The target is an RNase H type-1 domain-containing protein from Triticinae.

Target sequence: MVNVDAAVFSQSQRMGIGIVIRNHLGVVLAAKRRYVNQEVNPELAEAMAMRCALEFAEEAGFQSIVVASDCETLVTKVKNVAMDRSQIGAITFDIKRGASKFVSCLFTNINRSCNEAAHVLARSSEHDCGSCWFNVVPDVIRTIICNEQSLIE

Starting nanobody, numbered sequentially along the chain: EVQLVESGGGLVQPGGSLTLSCAASGSISNFNYVAWYRQAPGKKRELVAGIISGYPPDYMDSVKGRFTISRDNAKNSVYLQMNSLRAEDTAVYYCTAAPNVVVNRPEDQYWGQGTLVTVSS

Predicted structure:
């Protein structure tokens, strides 16, 4: 599962991206944090984060993914066949095109409480530069990941 | 239900040209997405070219300027014009079509059986 979230830093006119990729046991396979020198509205920020998540998952060699977002309007727009010529429509087109590169790419809406790891990782980008992690849990989300794994049993 | 049948594959010398055709057994006019994928032995399947309705055609970087995808809804057909062929273009080419590029279920996307393209001197 690819969990994705964005954070908007209105005071510094910036945003952050958090991506956490886990298997069905909750084991972290990959993670990415990115600080972006641009402020956009929250829905557009989520779309940029989702585009980044597809690029990261493809580069990391994943072939079948479920992309999970707590932004219901974005998930609905990504699933819509109709052309959207707005600014967000250009990004949702990139997301649709990125999805075609996977053997299977599904999109689902999740509760914000189920996306805490991605949110904390995105928020942490304000103080730390962007990073990638492979087969290791970023320190900032370790407690969240450990707690969520114990609930799976 | 729609069946897709590819044709036009074969053996060609480097620098040569082929036209792949994909005939649908039913109407594809309502299909938002048509594309060509290829798979070389021992490699994963990759997108070669695709059309999402209302947007310009998309191509993988290595085929841009050499390949052209098109569709003819009146003939229920999808085409791939391949020019300046190279040895690395050798693969089985698959046609696909779907009502939506973002598929809710795998069975909502239709695939052909494939046509072999071999580029060899």
């Amino acid at each position: 599962m690819v969990n994705v979230d964005a954070a908007v830093f209105s005071q510094s006119q910036r945003m952050g991206i958090g991506i956490v990729i886990r298997n069905h046991l909750g084991v972290v396979l990959a993670a990415k944090r990115r600080y972006v020198n641009q402020e956009v509205n929250p829905e557009l920020a989520e779309a940029m984060a989702m585009r980044c998540a597809l690029e990261f998952a493809e580069e990391a060699g994943f072939q079948s993914i479920v992309v999970a977002s707590d932004c219901e309007t974005l998930v609905t727009k990504v699933k819509n066949v109709a052309m959207d010529r707005s600014q967000i429509g250009a990004i949702t087109f990139d997301i649709k095109r990125g999805a075609s590169k996977f053997v299977s790419c599904l999109f689902t809406n999740i509760n914000r409480s189920c996306n805490e790891a991605a949110h904390v990782l995105a928020r942490s980008s304000e103080h730390d530069c962007g990073s990638c992690w492979f087969n290791v849990v970023p320190d900032v989300i370790r407690t969240i990941i450990c707690n969520e794994q114990s609930l799976i049993e | 239900e729609v069946q897709l049948v590819e044709s036009g594959g074969g053996l060609v010398q480097p620098g040569g040209s082929l036209t792949l055709s994909c005939a649908a057994s039913g109407s594809i006019s309502n299909f938002n997405y048509v594309a060509w994928y290829r798979q070389a032995p021992g490699k994963k399947r990759e997108l070669v070219a695709g059309i999402i309705s209302g947007y310009p055609p998309d191509y993988m970087d290595s085929v841009k300027g050499r390949f052209t995808i098109s569709r003819d809804n009146a003939k229920n057909s999808v085409y791939l014009q391949m020019n300046s062929l190279r040895a690395e273009d050798t693969a089985v080419y698959y046609c696909t079509a779907a009502p939506n590029v973002v598929v809710n279920r795998p069975e909502d996307q239709y695939w052909g059986q494939g046509t072999l393209v071999t580029v060899s001197s």

None of these binders was made or assayed, so all structures and binding effects are predictions.

## Variant 1

What does N100M+V102G, in the binder's CDR3 loop, do?

Result: Predicted affinity falls. Originally, Asn100 hydrogen-bonds to the backbone of target Lys79, while Val102 nestles among target Val78, Lys79, Lys96 and Phe107. The variant cannot be placed reliably, plausibly because methionine lacks the amide and glycine leaves a gap. The start remains the running best.

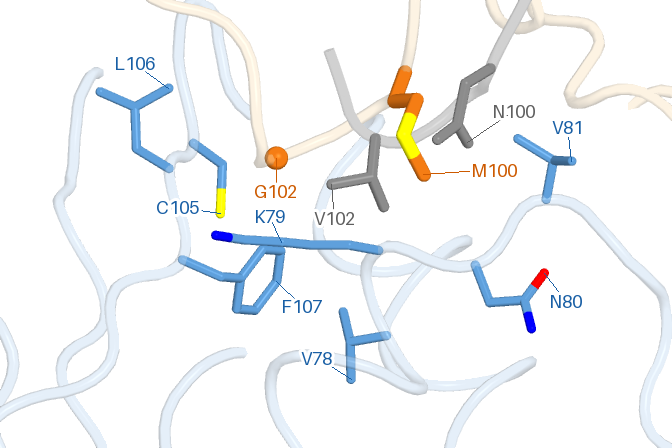
N100M+V102G near target Val78, Lys79, Val81 and Phe107, with old side chains gray, new ones orange and target residues blue. The close-ups each come from a single predicted structure, whose polar contacts are dashed; the text follows the consensus of the predictions, so the two can differ.

## Variant 2

How does Y33F+Y55K, spanning CDR1 and CDR2, compare with the start?

Result: Predicted binding is reduced. Before the edits, Tyr33 rests on target Ser100, and Tyr55 on target Met83 and Phe93. No dependable complex emerges to show which edit matters, and the pair is dropped.

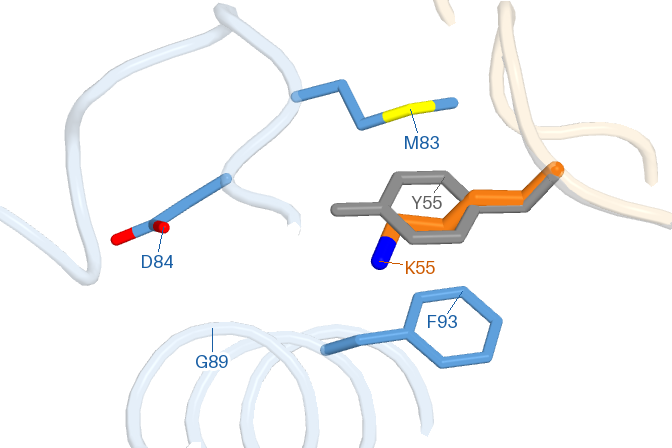
Y55K beside target Met83 and Phe93, overlaid on the starting pose.

## Variant 3

What follows from Y55F+V102D?

Result: Predicted affinity drops, and the start stays. Phenylalanine preserves the ring facing target Met83 and Phe93, but aspartate brings charge where valine met target Val78 and Phe107. Burying that charge may be costly, although the variant's placement is uncertain.

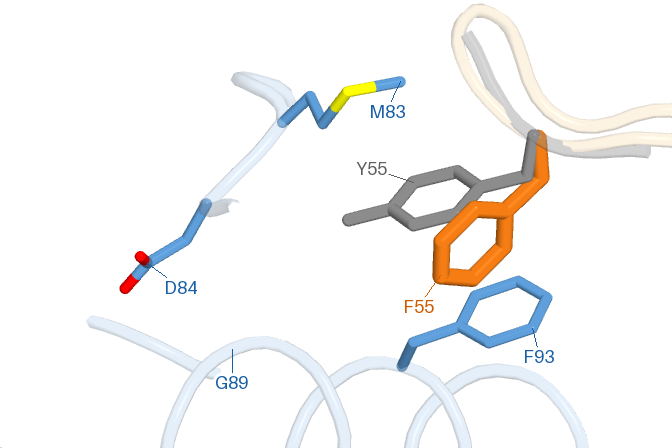
Y55F near target Met83 and Phe93, laid onto the starting pose.

## Variant 4

Does I52V+P99K, in CDR2 and CDR3, change predicted binding?

Result: Predicted binding is reduced, so neither edit is kept. Ile52 only grazes target Phe93 and Lys96, as Pro99 does target Val81. These light contacts do not explain the decline, and the variant has no reliable bound model.

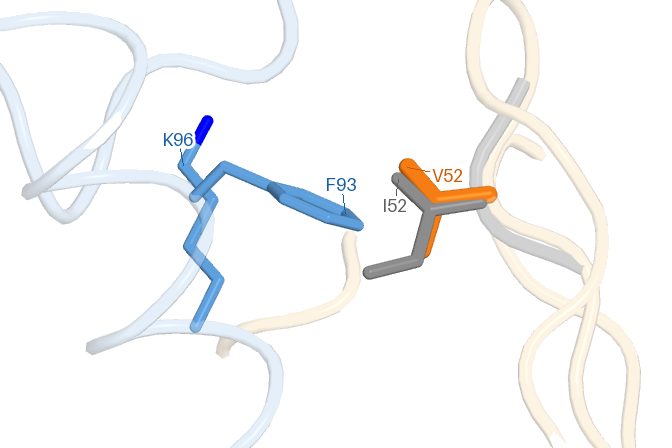
I52V with target Phe93 and Lys96, in the starting pose.

## Variant 5

How does the binder fare with D58S+N100Y?

Result: Its predicted affinity falls. Serine cannot reproduce the salt bridge from CDR2's Asp58 to target Arg97, and tyrosine may fit poorly where Asn100 bonded to the backbone of target Lys79. Either could contribute, but the new contacts are unresolved. The start is retained.

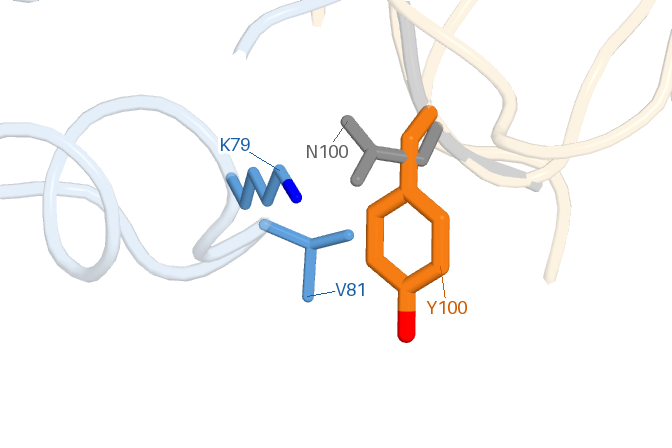
N100Y beside target Lys79 and Val81, superimposed on the starting pose.

## Variant 6

What is the effect of I52L+Y55F, both in CDR2?

Result: Predicted binding is reduced, and both edits are discarded. Leucine moves a side-chain branch near target Phe93 and Lys96, while phenylalanine removes a hydroxyl near target Met83. Although these edits are conservative, the binder's position becomes uncertain, for reasons the contacts do not reveal.

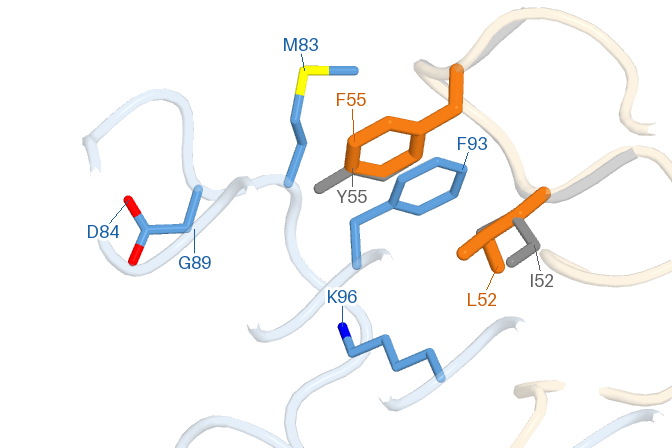
I52L+Y55F near target Met83, Phe93 and Lys96, in the starting pose.

## Variant 7

Where does D58Q+V103F rank against the running best?

Result: Below it, as predicted affinity falls. Glutamine lacks the charge that paired Asp58 with target Arg97, and phenylalanine adds bulk where Val103 skimmed target Cys105 and Leu106. Without a trustworthy complex, both remain possible causes. The start stands.

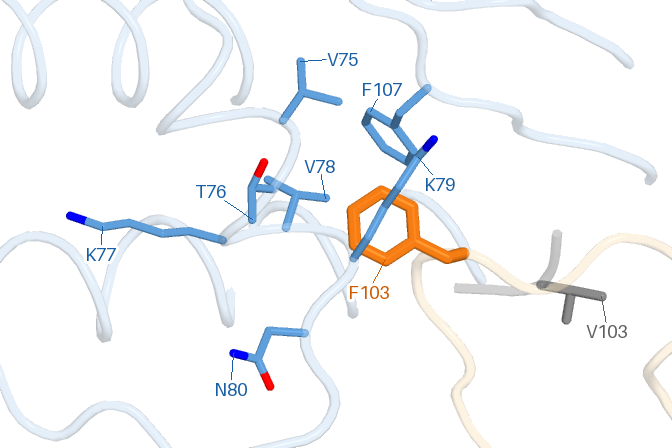
V103F near target Val78, Lys79 and Phe107, overlaid on the starting pose.

## Variant 8

What happens with Y55V+V102L?

Result: Predicted affinity declines, and the pair is set aside. Valine has less reach than Tyr55 toward target Met83 and Phe93. Leucine may crowd Val102's site by target Val78 and Phe107, though no convincing bound arrangement confirms this.

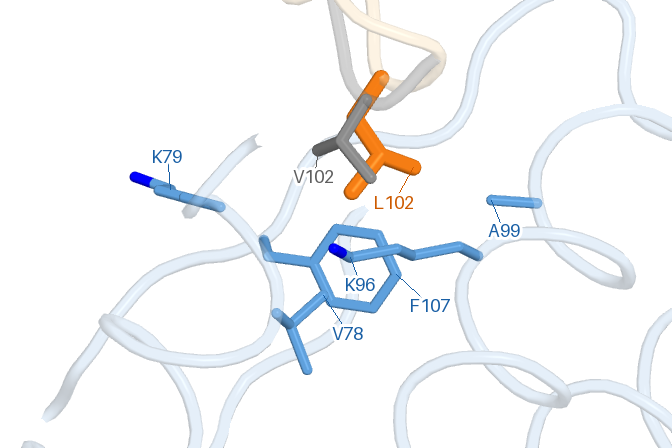
V102L among target Val78, Lys79, Lys96 and Phe107, in the starting pose.

## Variant 9

How does N32V+Y55N affect the design?

Result: Predicted binding is reduced, leaving the start in place. CDR1's Asn32 only brushed target Val81, whereas Tyr55 lay against target Met83 and Phe93. A short, polar asparagine may cover that nonpolar patch poorly, but the variant's geometry is unclear.

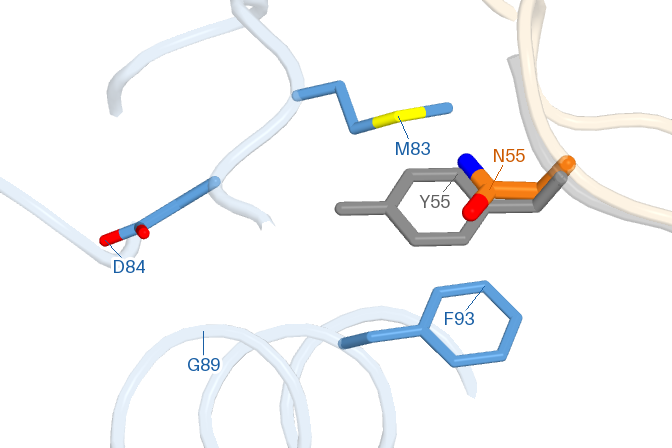
Y55N beside target Met83 and Phe93, laid onto the starting pose.

## Variant 10

Which way does Y55R+N100D move predicted affinity?

Result: It falls, and neither edit carries forward. Arginine replaces the ring against target Met83 and Phe93. Aspartate resembles Asn100 in shape, but its side chain cannot donate a hydrogen bond to the backbone of target Lys79. That explanation is tentative, since the complex is poorly defined.

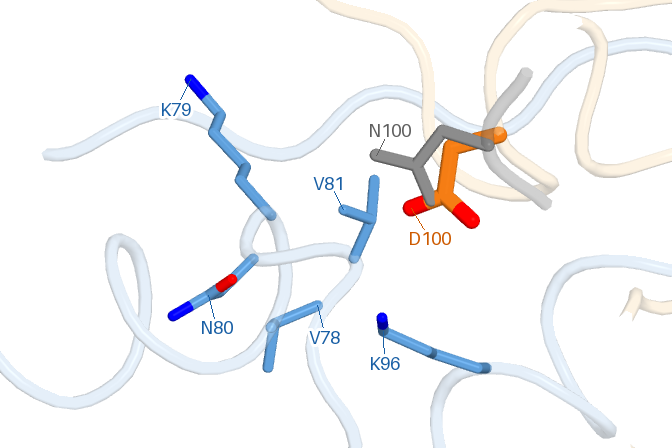
N100D with target Lys79, Asn80 and Val81.

## Variant 11

What comes of I52F+V103Y?

Result: Predicted binding is reduced. Ile52 lightly touched target Phe93 and Lys96, and Val103 just reached target Cys105 and Leu106. Aromatic rings may be too large here, although no credible placement shows a clash. The start is still the running best.

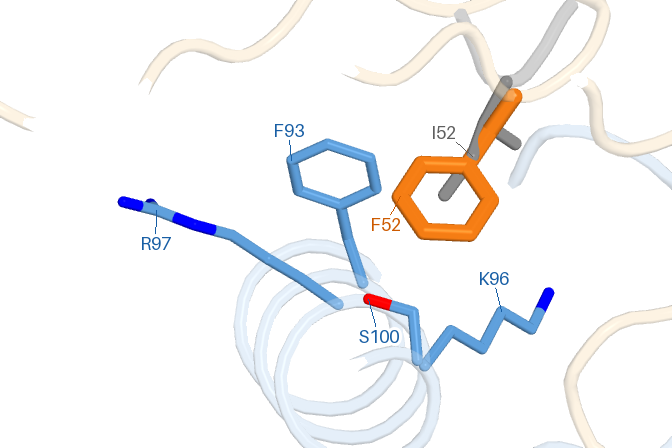
I52F near target Phe93, Lys96, Arg97 and Ser100.

## Variant 12

What does Y55K+Q109R, in CDR2 and CDR3, do?

Result: Predicted affinity rises sharply, making this the running best. Gln109 had no lasting target contact, whereas Arg109 hydrogen-bonds to the backbone of target Phe102. Lys55 still leans on target Phe93 but loses tyrosine's contact with Met83. Since Y55K also appeared in variant 2, which lost ground, the new bond is the likelier source of the gain, though neither edit is tested alone.

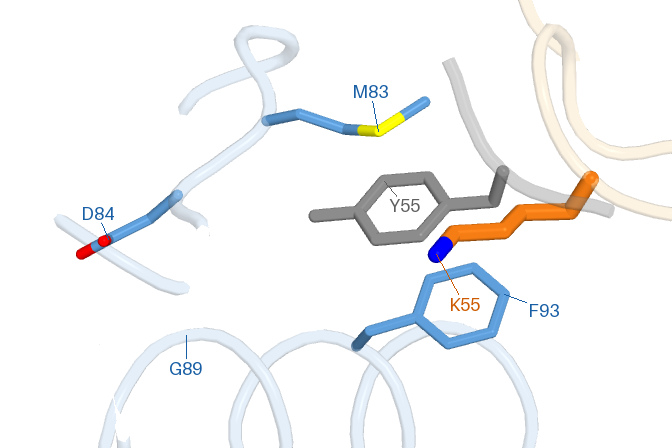
Y55K beside target Met83 and Phe93.

## Variant 13

How does Y33F+R109K fare when added to variant 12?

Result: Predicted binding is improved, and both edits carry forward. Phe33 stays against target Ser100 but gives up the backbone hydrogen bond that Tyr33 makes there in variant 12. Lys109 keeps the bond to target Phe102 and also reaches the backbone of target Val103. Its compact ammonium group may suit these neighboring carbonyls, but the gain belongs to the pair of edits.

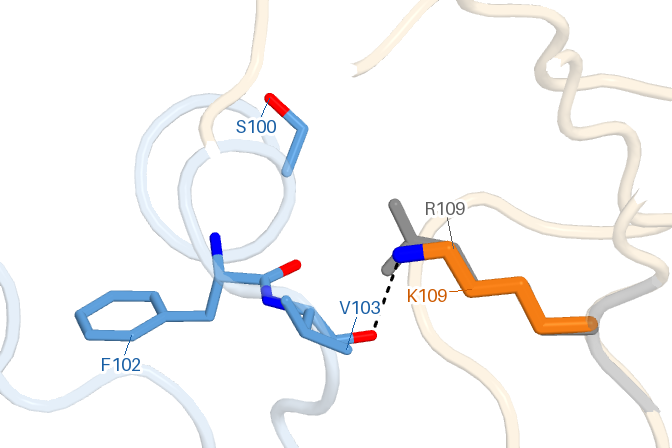
R109K with target Ser100, Phe102 and Val103.

## Variant 14

What is the outcome of N32D+V102Q?

Result: Predicted affinity falls steeply, so variant 13 stays. There, Asn32 sits against target Val81, and Val102 among target Val78, Lys79, Lys96 and Phe107. A charge and a polar amide probably suit these largely nonpolar contacts badly, and the variant finds no well-defined binding position.

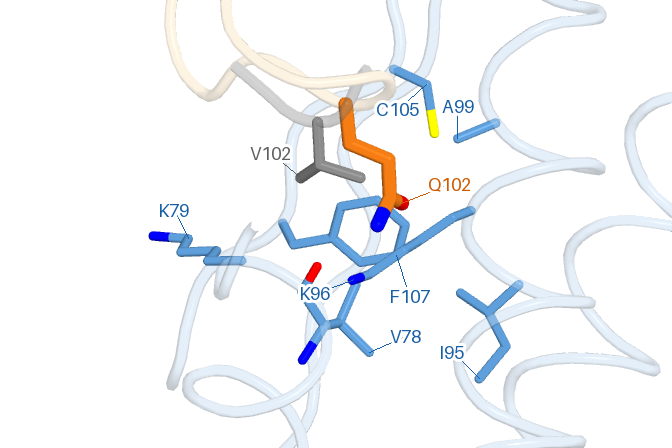
V102Q among target Val78, Lys79, Lys96 and Phe107, overlaid on variant 13's pose.

## Variant 15

How does K55Y+N104I compare with the running best?

Result: Predicted binding is reduced, and the edits are dropped. Tyr55 contacts target Met83 and Phe93, as Lys55 does in variant 13. Ile104 keeps a faint contact with target Leu106 but loses Asn104's with target Lys79. Elsewhere, binder Ile52 trades target Phe93 for Lys96, and binder Val103 settles against target Leu106. These mixed shifts do not clearly explain the decline.

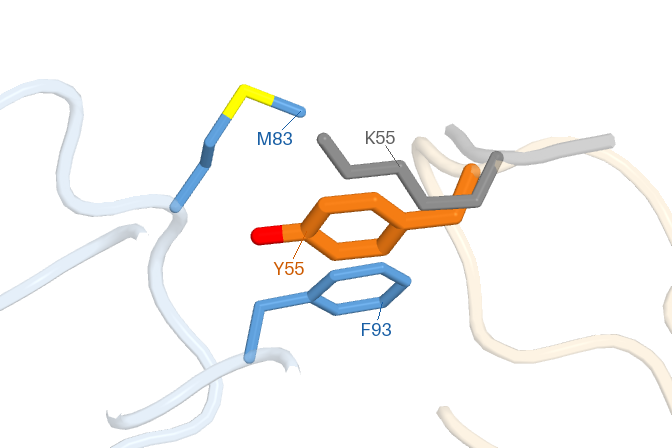
K55Y beside target Met83 and Phe93.

## The best design and what the target wants

Variant 13 is best overall. It differs from the start by Y33F+Y55K+Q109K, and its predicted binding is greatly improved.

Final sequence: EVQLVESGGGLVQPGGSLTLSCAASGSISNFNFVAWYRQAPGKKRELVAGIISGKPPDYMDSVKGRFTISRDNAKNSVYLQMNSLRAEDTAVYYCTAAPNVVVNRPEDKYWGQGTLVTVSS

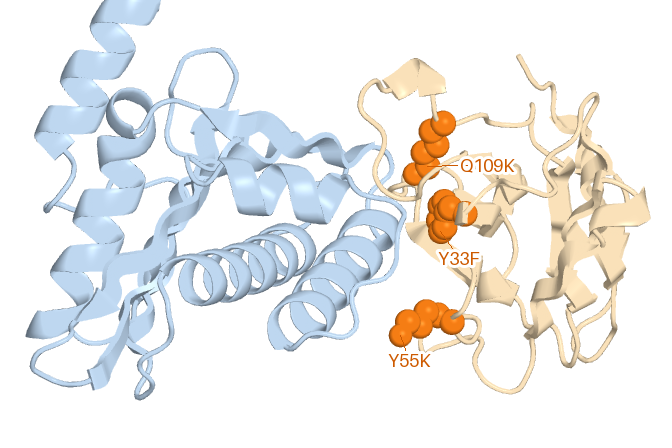
The final complex, with the target pale blue, the binder pale orange and side chains that differ from the start as orange spheres.

The predictions favor a CDR3 that hydrogen-bonds to exposed target backbone, with a long, positive side chain at 109, such as lysine reaching target Phe102 and Val103, and asparagine at 100 meeting target Lys79. They also favor a compact, nonpolar valine at 102, against target Val78 and Phe107.

Around this core, binder Phe33 offers a ring to target Ser100, Ile52 and Lys55 lay their carbon chains on target Phe93, and Asp58 sits against target Arg97. The framework takes part too, with Tyr37, Lys44 and Arg45 hydrogen-bonding to target Ser100, Gly61 and Gln63, respectively.

The predictions argue against replacing binder Val102, Asn100, Ile52 or Asn32, neutralizing Asp58, or putting an aromatic ring at binder position 103. Every variant combines two edits, so these single-position preferences remain inferences.